Target, a DUF1934 family protein from Carnobacteriaceae: MRKVKINFISTIKQENVLKVKKEYIGHLIEKNHCYYLRYKDAEYGKVTVKYDKVTHTITCLWENHHVKRMVFSMEYVTEMLYQLPQSHLLLDVHTMMLNVDIFEDLLKKIVFAYQLKEKDDIFGEYTIQYDIRPC

Starting binder, a nanobody (VHH) of 118 residues: QVQLVQSGGGLVQAGGSLRLSCAASVRISLLPLLGWYRQAPGKQRELVADIRASGSTNYADSGKGRFTISRDNAKNTVYLQMNRLKPEDTAVYYCHAVVLSAYPGEAWGQGTQVTVSS

Computed backbone of the complex, before any changes:
């Protein structure tokens, strides 16, 4: 377990382009061919970003969000469940890009891009970037 | 930011009809879920109906068979047609949308009073 500084950038493209930048202090854990990046967000609570080196997949988990879990894979379409008190929404997650930079067994960077879709309807394009350094 | 601006509502006699409208500041084809909620005095806000971009609908039991949700992408508007209104339908009605961005996950309209007199 290593203490890290995390720079987060989310680019959201719908009608307009929105960019969100945040900075966190968190922990990086390597276990069983996986990297786990863990931090707290003021709005979403505990966040875990898992990279599986064997499957080349990213899994995101949020404590306080309508979406508890998302999986990103270049190999197959995954699903996102958006929970509401009296309803729910299931969308397809199409991962368009997934790049991970590991240097000397330290996770340095994660960049992935995806579309959220229902059938042929595209609701947005997202690019997520994590820059991670020891602190 | 997504803004939802409501119109319609008012006072109507029992058995009457009203149509509520909600115009979005973004194209509603980009909003995966749109809906209507209502809140009567002293009660919690409850779902009335929602509609997906696909056109698939979901209705609460209280208005099923009397209420119809619809969307018009060209007018950028979602509607709630309310028929055979009852006094128990009296509430403030709110337009709602799921917004898929980093802030916030939902958008709400300003509310429209519907009053059904006997």
């Amino acid at each position: 377990m290593r203490k890290v500084k995390i720079n987060f950038i989310s680019t959201i493209k719908q009608e307009n382009v929105l960019k969100v930048k945040k900075e966190y202090i968190g922990h990086l854990i390597e276990k069983n061919h996986c990297y786990y990046l863990r931090y707290k967000d003021a709005e979403y609570g505990k966040v875990t970003v898992k990279y599986d080196k064997v499957t080349h997949t990213i899994t995101c988990l949020w404590e306080n969000h309508h979406v508890k879990r998302m999986v990103f894979s270049m190999e197959y379409v995954t699903e996102m469940l958006y929970q509401l008190p009296q309803s729910h929404l299931l969308l397809d997650v199409h991962t368009m890009m997934l790049n991970v930079d590991i240097f000397e067994d330290l996770l340095k960077k994660i960049v992935f891009a995806y579309q959220l879709k229902e059938k042929d309807d595209i609701f947005g394009e997202y690019t997520i970037q994590y820059d991670i350094r020891p602190c | 930011q997504v803004q939802l601006v409501q119109s319609g509502g008012g006072l109507v006699q029992a058995g009457g009809s009203l149509r509520l409208s909600c115009a979005a500041s973004v194209r509603i084809s980009l909003l995966p879920l749109l809906g209507w909620y209502r809140q009567a005095p002293g009660k919690q806000r409850e779902l009335v109906a929602d509609i997906r971009a696909s056109g698939s609908t979901n209705y609460a039991d209280s208005g099923k068979g009397r209420f119809t949700i619809s969307r018009d992408n060209a007018k950028n508007t979602v509607y709630l047609q309310m028929n055979r209104l009852k006094p128990e339908d009296t509430a403030v009605y709110y337009c709602h949308a799921v917004v898929l961005s980093a802030y916030p996950g939902e958008a709400w309209g300003q509310g429209t009073q519907v009053t059904v007199s006997s």

The site was mostly a face of strands, where target Y82, L89, L91, L116 and F123 met the binder's CDR loops. Polar target residues, including E15, H66, Q86 and S87, bordered this hydrophobic patch. Numbering runs sequentially along each chain, without an antibody scheme. Every structure and outcome here is a computer prediction, and none was measured at the bench.

The first candidate, D50P with S54I in CDR2, scored below the starting design. Binder D50 had hydrogen-bonded to target S87, which a proline side chain cannot do, and binder R52 also lost its bond to the backbone of target H88. I54 rested against target E118, which serine had only grazed, but that apparently did not offset the missing bonds.

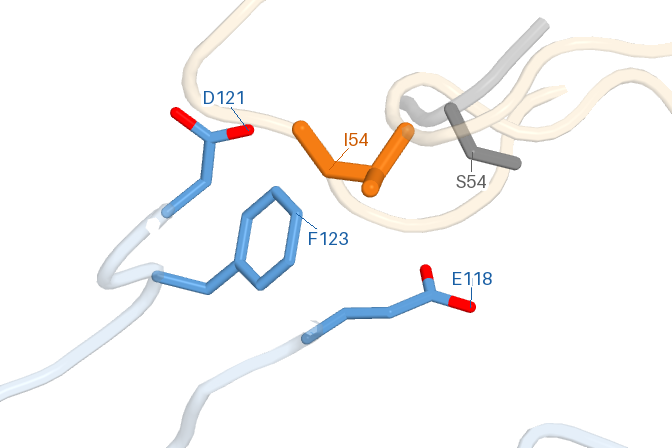
S54I beside target E118, D121 and F123, with the old side chain gray, the new one orange and target residues blue. Throughout, dashed lines are the polar contacts of just the one model drawn; the discussion ignores those that don't recur across predictions.

Combining P32E in CDR1 with L100F in CDR3 gave a predicted loss. Binder P32 had lain against target L89, L91 and F123, whereas glutamate left both leucines and hydrogen-bonded to target Y126. F100 reached those leucines but lacked the backbone bonds L100 had made to target Q14 and Y126. The binder shifted, suggesting that a new charge and a larger ring did not fit this patch together.

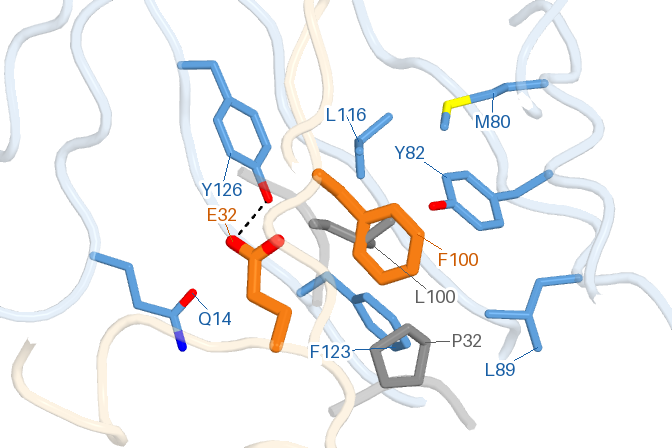
L100F and P32E with target Q14, M80, Y82, L89, L116, F123 and Y126.

A53L in CDR2 and H96N in CDR3 also ranked below the start. L53 kept alanine's contact with target F123 and added D121. However, the smaller N96 gave up histidine's contact with target L84, and binder P32 slipped off target L91, so reduced hydrophobic coverage may have been the cost.

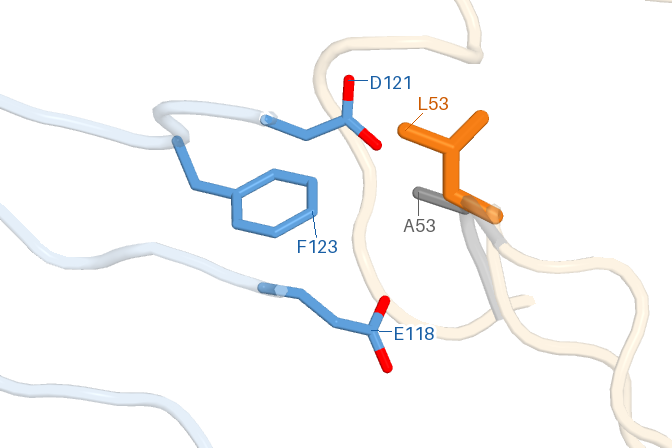
A53L near target E118, D121 and F123.

A large predicted loss followed P32L in CDR1 with E106S in CDR3. L32 retained only F123 of proline's target partners, and S106 touched target H66 without glutamate's hydrogen bond. The binder moved, and CDR1 lost its packing against target E15. Since leucine is hydrophobic too, proline's compact, rigid shape may have mattered here.

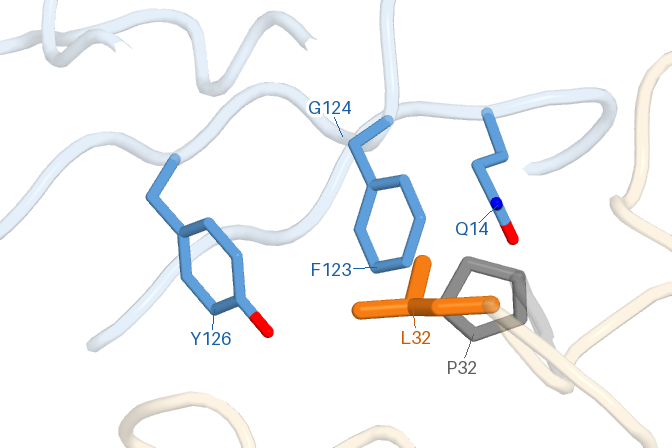
P32L with target Q14, F123, G124 and Y126, the old binder overlaid on the new pose.

The candidate with N58S in CDR2 and S101P in CDR3 scored below the start. S58 lost asparagine's faint contact with target Q86 and S87, while P101, like serine, only skimmed the area around target I12. Framework contacts at target Q86 rearranged, and binder V98 and E106 reached target L84. These mixed changes offered no clear explanation.

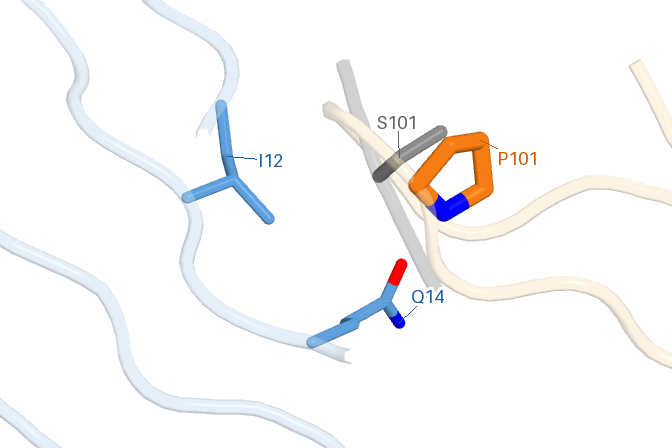
S101P next to target I12 and Q14.

N58H in CDR2 with Y103R in CDR3 brought a predicted gain and became the best design so far. H58 stayed at the fringe of target Q86 and S87, as asparagine had. R103 gave up tyrosine's contact with target V20 and only brushed target Y44. A positive charge might suit the acidic target loop nearby, but this model's contacts did not account for the gain.

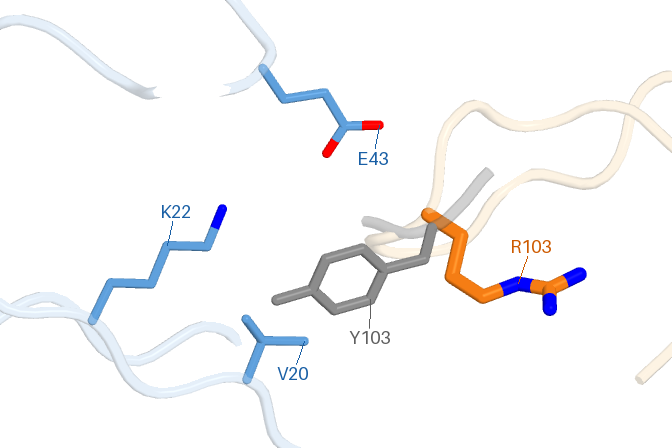
Y103R with target V20, K22 and E43.

On that new background, L30N in CDR1 and L100G in CDR3 scored far below the best design so far. Binder L30 had leaned on target E15 and bonded through its backbone to Q14, but asparagine made only glancing contacts. G100 kept the backbone bond to target Y126 yet had no side chain to cover L116. Removing both leucines probably left too little nonpolar surface in contact.

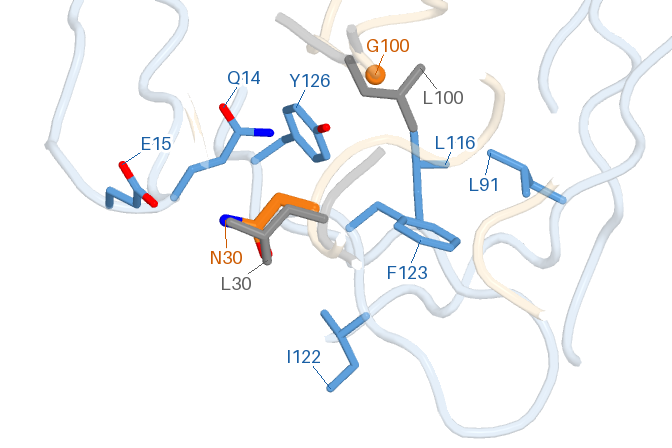
L100G and L30N among target Q14, E15, L91, L116, I122, F123 and Y126.

Pairing R52K in CDR2 with G105S in CDR3 produced a predicted loss. Lysine preserved the charge but not the hydrogen bond to the backbone of target H88, perhaps because it lacks arginine's reach and broad bonding group. S105 sat as loosely by target Y82 as glycine had. New contacts from binder P104 to target H65 and Y82 did not make up the difference.

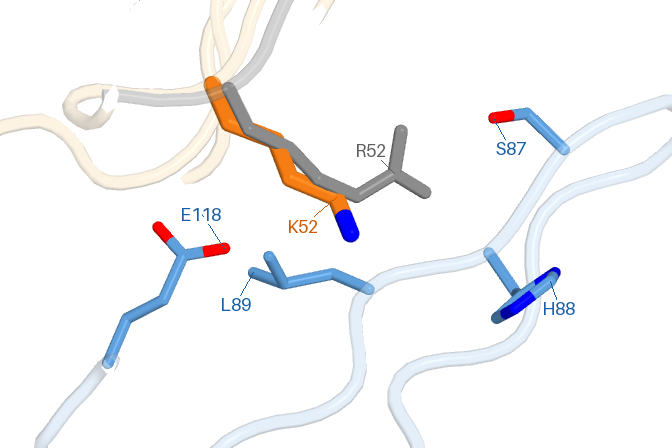
R52K beside target S87, H88, L89 and E118.

With R52L in CDR2 and L100Q in CDR3, the predicted loss was large. L52 lay against target E118 but could not supply arginine's bond to H88. Q100 still touched target L116, although its backbone now bonded to Q14 instead of Y126. A nonpolar group beside an acid and a polar amide in a hydrophobic patch were both plausible mismatches.

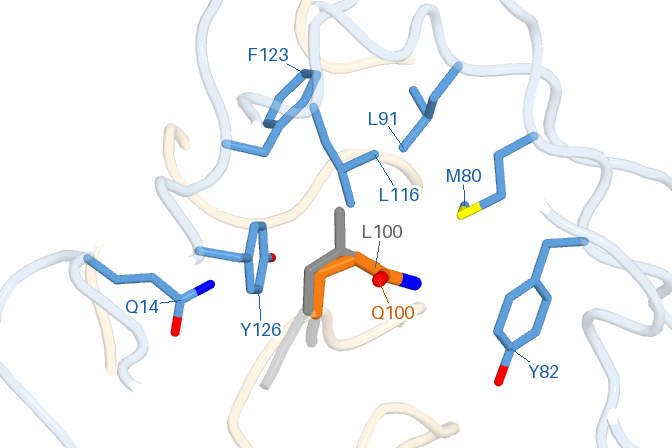
L100Q with target Q14, M80, Y82, L91, L116, F123 and Y126.

The CDR3 replacements A102Y and P104F scored above the best design so far, and both were carried forward. Alanine had met only target V20, whereas Y102 spread across F8, S10, I12, V20 and K22. Proline had hardly reached target Y44, while F104 bonded to it through the backbone and nestled against H65, M80, L116 and Y126. The rings likely filled space that the smaller residues had left open, though their separate contributions were unknown.

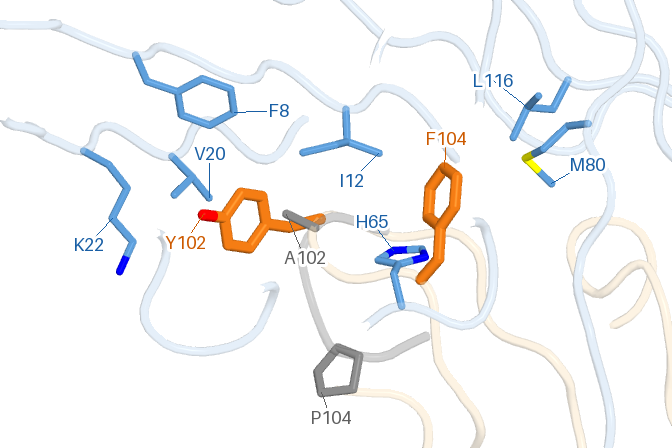
A102Y and P104F with target F8, I12, V20, K22, H65, M80 and L116.

D50H in CDR2 together with S101H in CDR3 fell far below this new best. H50 grazed target S87, as aspartate did in this background, and H101 made firmer contact with target L18 than serine had. Meanwhile CDR1 loosened: R27 lost its backbone bond to target E15, L30 left F123 and P32 left L91. The cost may have arisen there, away from either replacement.

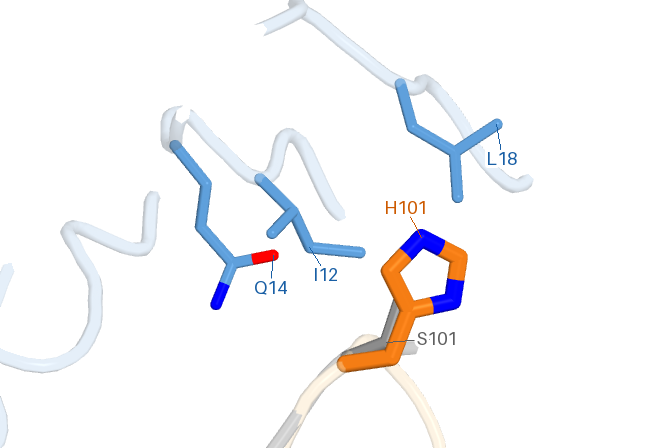
S101H near target I12, Q14 and L18.

S54G in CDR2 with L100I in CDR3 was another large predicted loss. Position 54 remained peripheral to target E118 and D121. I100 touched target L116, F123 and Y126 but lost leucine's contact with Y82 and the backbone bond to Y126, and CDR1 again lost contacts. Isoleucine branches closer to the backbone than leucine, so shape may have counted as well as hydrophobicity.

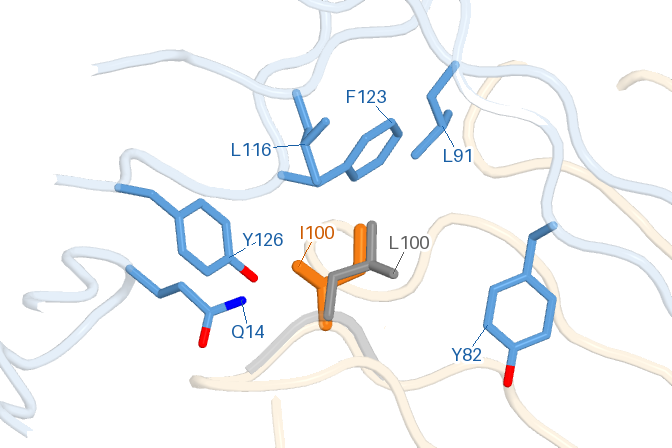
L100I among target Q14, Y82, L91, L116, F123 and Y126.

A predicted gain came from L30F in CDR1 and G105K in CDR3, making this candidate the best design so far. F30 met target Q14, E15 and F123, as leucine had, but with a broader surface. K105 traded glycine's backbone bond to target Y82 for a salt bridge with E43, while binder F104 picked up a backbone bond to Y82. The new charge pair may have helped outweigh the loss of binder R27's salt bridge to target E15 and of Y102's contacts with target F8 and S10.

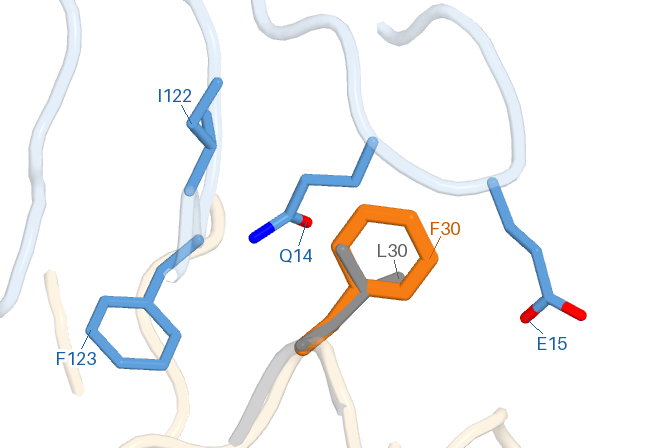
L30F with target Q14, E15, I122 and F123.

R27K and L33N, both in CDR1, scored about level with the best design so far and were not kept. K27 reproduced arginine's packing and backbone bond at target E15, consistent with an interaction that did not need arginine's tip. N33 settled against target L89, which leucine had only skimmed, with no evident net benefit.

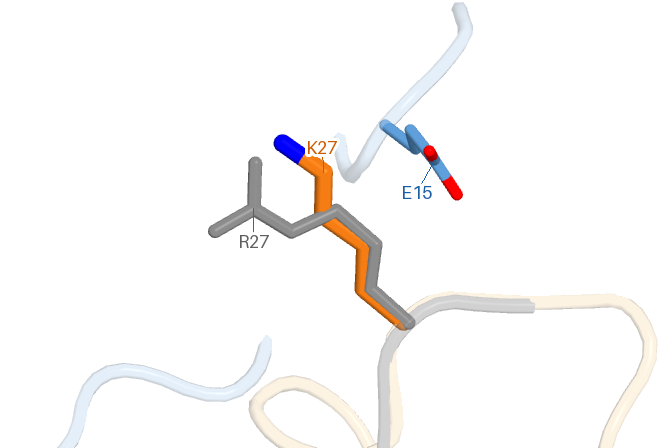
R27K beside target E15.

In CDR3, H96I and Y102M led to a predicted loss. I96 was as marginal to target L84 as histidine had been, and M102 kept tyrosine's contacts with target I12 and V20 while adding L18. The explanation may have lain elsewhere, since binder F30 left target F123, and binder R27 and R45 lost backbone bonds to target E15 and Q86, respectively.

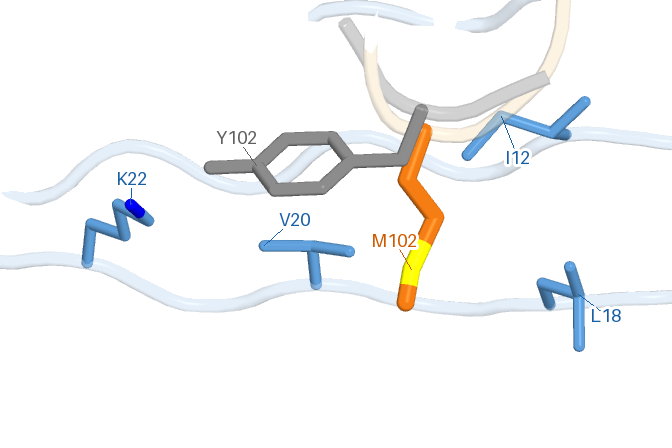
Y102M with target I12, L18, V20 and K22.

The candidate carrying D50N in CDR2 and L100D in CDR3 ranked far below the best design so far. N50 did not maintain aspartate's hydrogen bond to target S87. D100 abandoned leucine's packing with target Y82 and F123 and its backbone bonds to Q14 and Y126, ending up faintly touching S10 as the binder shifted. Burying a carboxylate is costly, which could explain its departure from the patch.

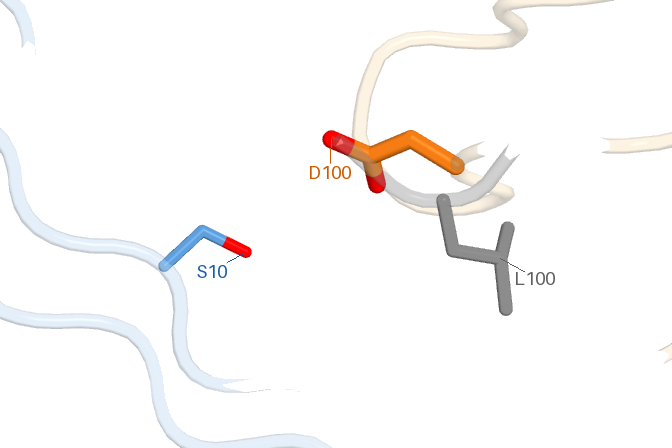
L100D near target S10, the old binder overlaid on the new pose.

P32Y in CDR1 with A53Y in CDR2 gave a large predicted loss. Proline had fitted against target L89, L91 and F123, and alanine against D121 and F123. With both tyrosines, the binder could not be placed reliably, so no new contacts could be assigned. Two bulky rings may have crowded the space around F123.

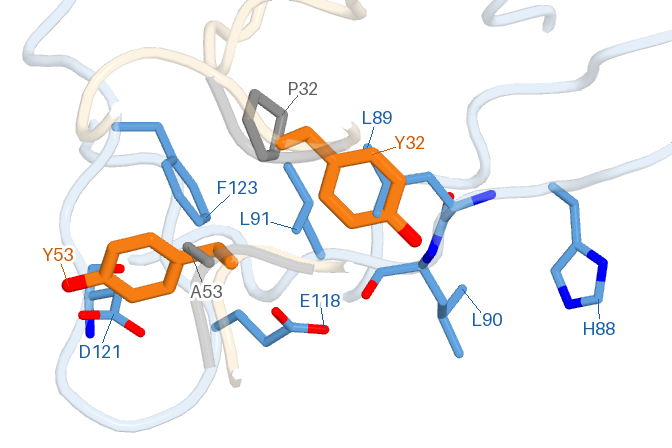
P32Y and A53Y with target H88, L89, L90, L91, E118, D121 and F123, the variant overlaid on the earlier design's pose.

The best design overall carried L30F, N58H, A102Y, Y103R, P104F and G105K. It scored far above the start, and its interface was predicted with confidence.

Final sequence: QVQLVQSGGGLVQAGGSLRLSCAASVRISFLPLLGWYRQAPGKQRELVADIRASGSTHYADSGKGRFTISRDNAKNTVYLQMNRLKPEDTAVYYCHAVVLSYRFKEAWGQGTQVTVSS

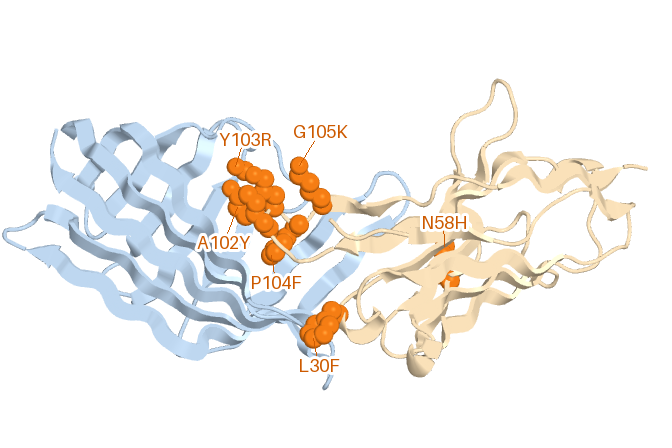
The final complex, with the target pale blue, the binder pale orange and side chains that differ from the start as orange spheres.

The predictions favored closely fitted nonpolar side chains over the target's strands. Binder P32 covered target L89, L91 and F123, with A53 and F30 also meeting F123. Binder L100 joined packing against target Y82 and F123 with backbone bonds to Q14 and Y126. Aromatic rings suited binder position 102, over target I12 and V20, and position 104, among target H65, M80, Y82, L116 and Y126.

At the rim, the models favored complementary charges and hydrogen bonds. In the final design, binder R103 formed salt bridges with target D41 and E43 despite the like charge of target K22 nearby, and binder K105 also paired with E43. Binder R52 paired with target E118, binder D50 bonded to target S87, and the backbones of framework R45 and L47 bonded to target Q86.

The predictions argued against disturbing binder P32, D50, R52 or L100, and against adding bulk at position 53. Even similar side chains in place of D50, R52 or L100 appeared only in losing candidates, as did every replacement that came with a shifted pose. Because all replacements were made in pairs, these preferences remained inferences about individual positions.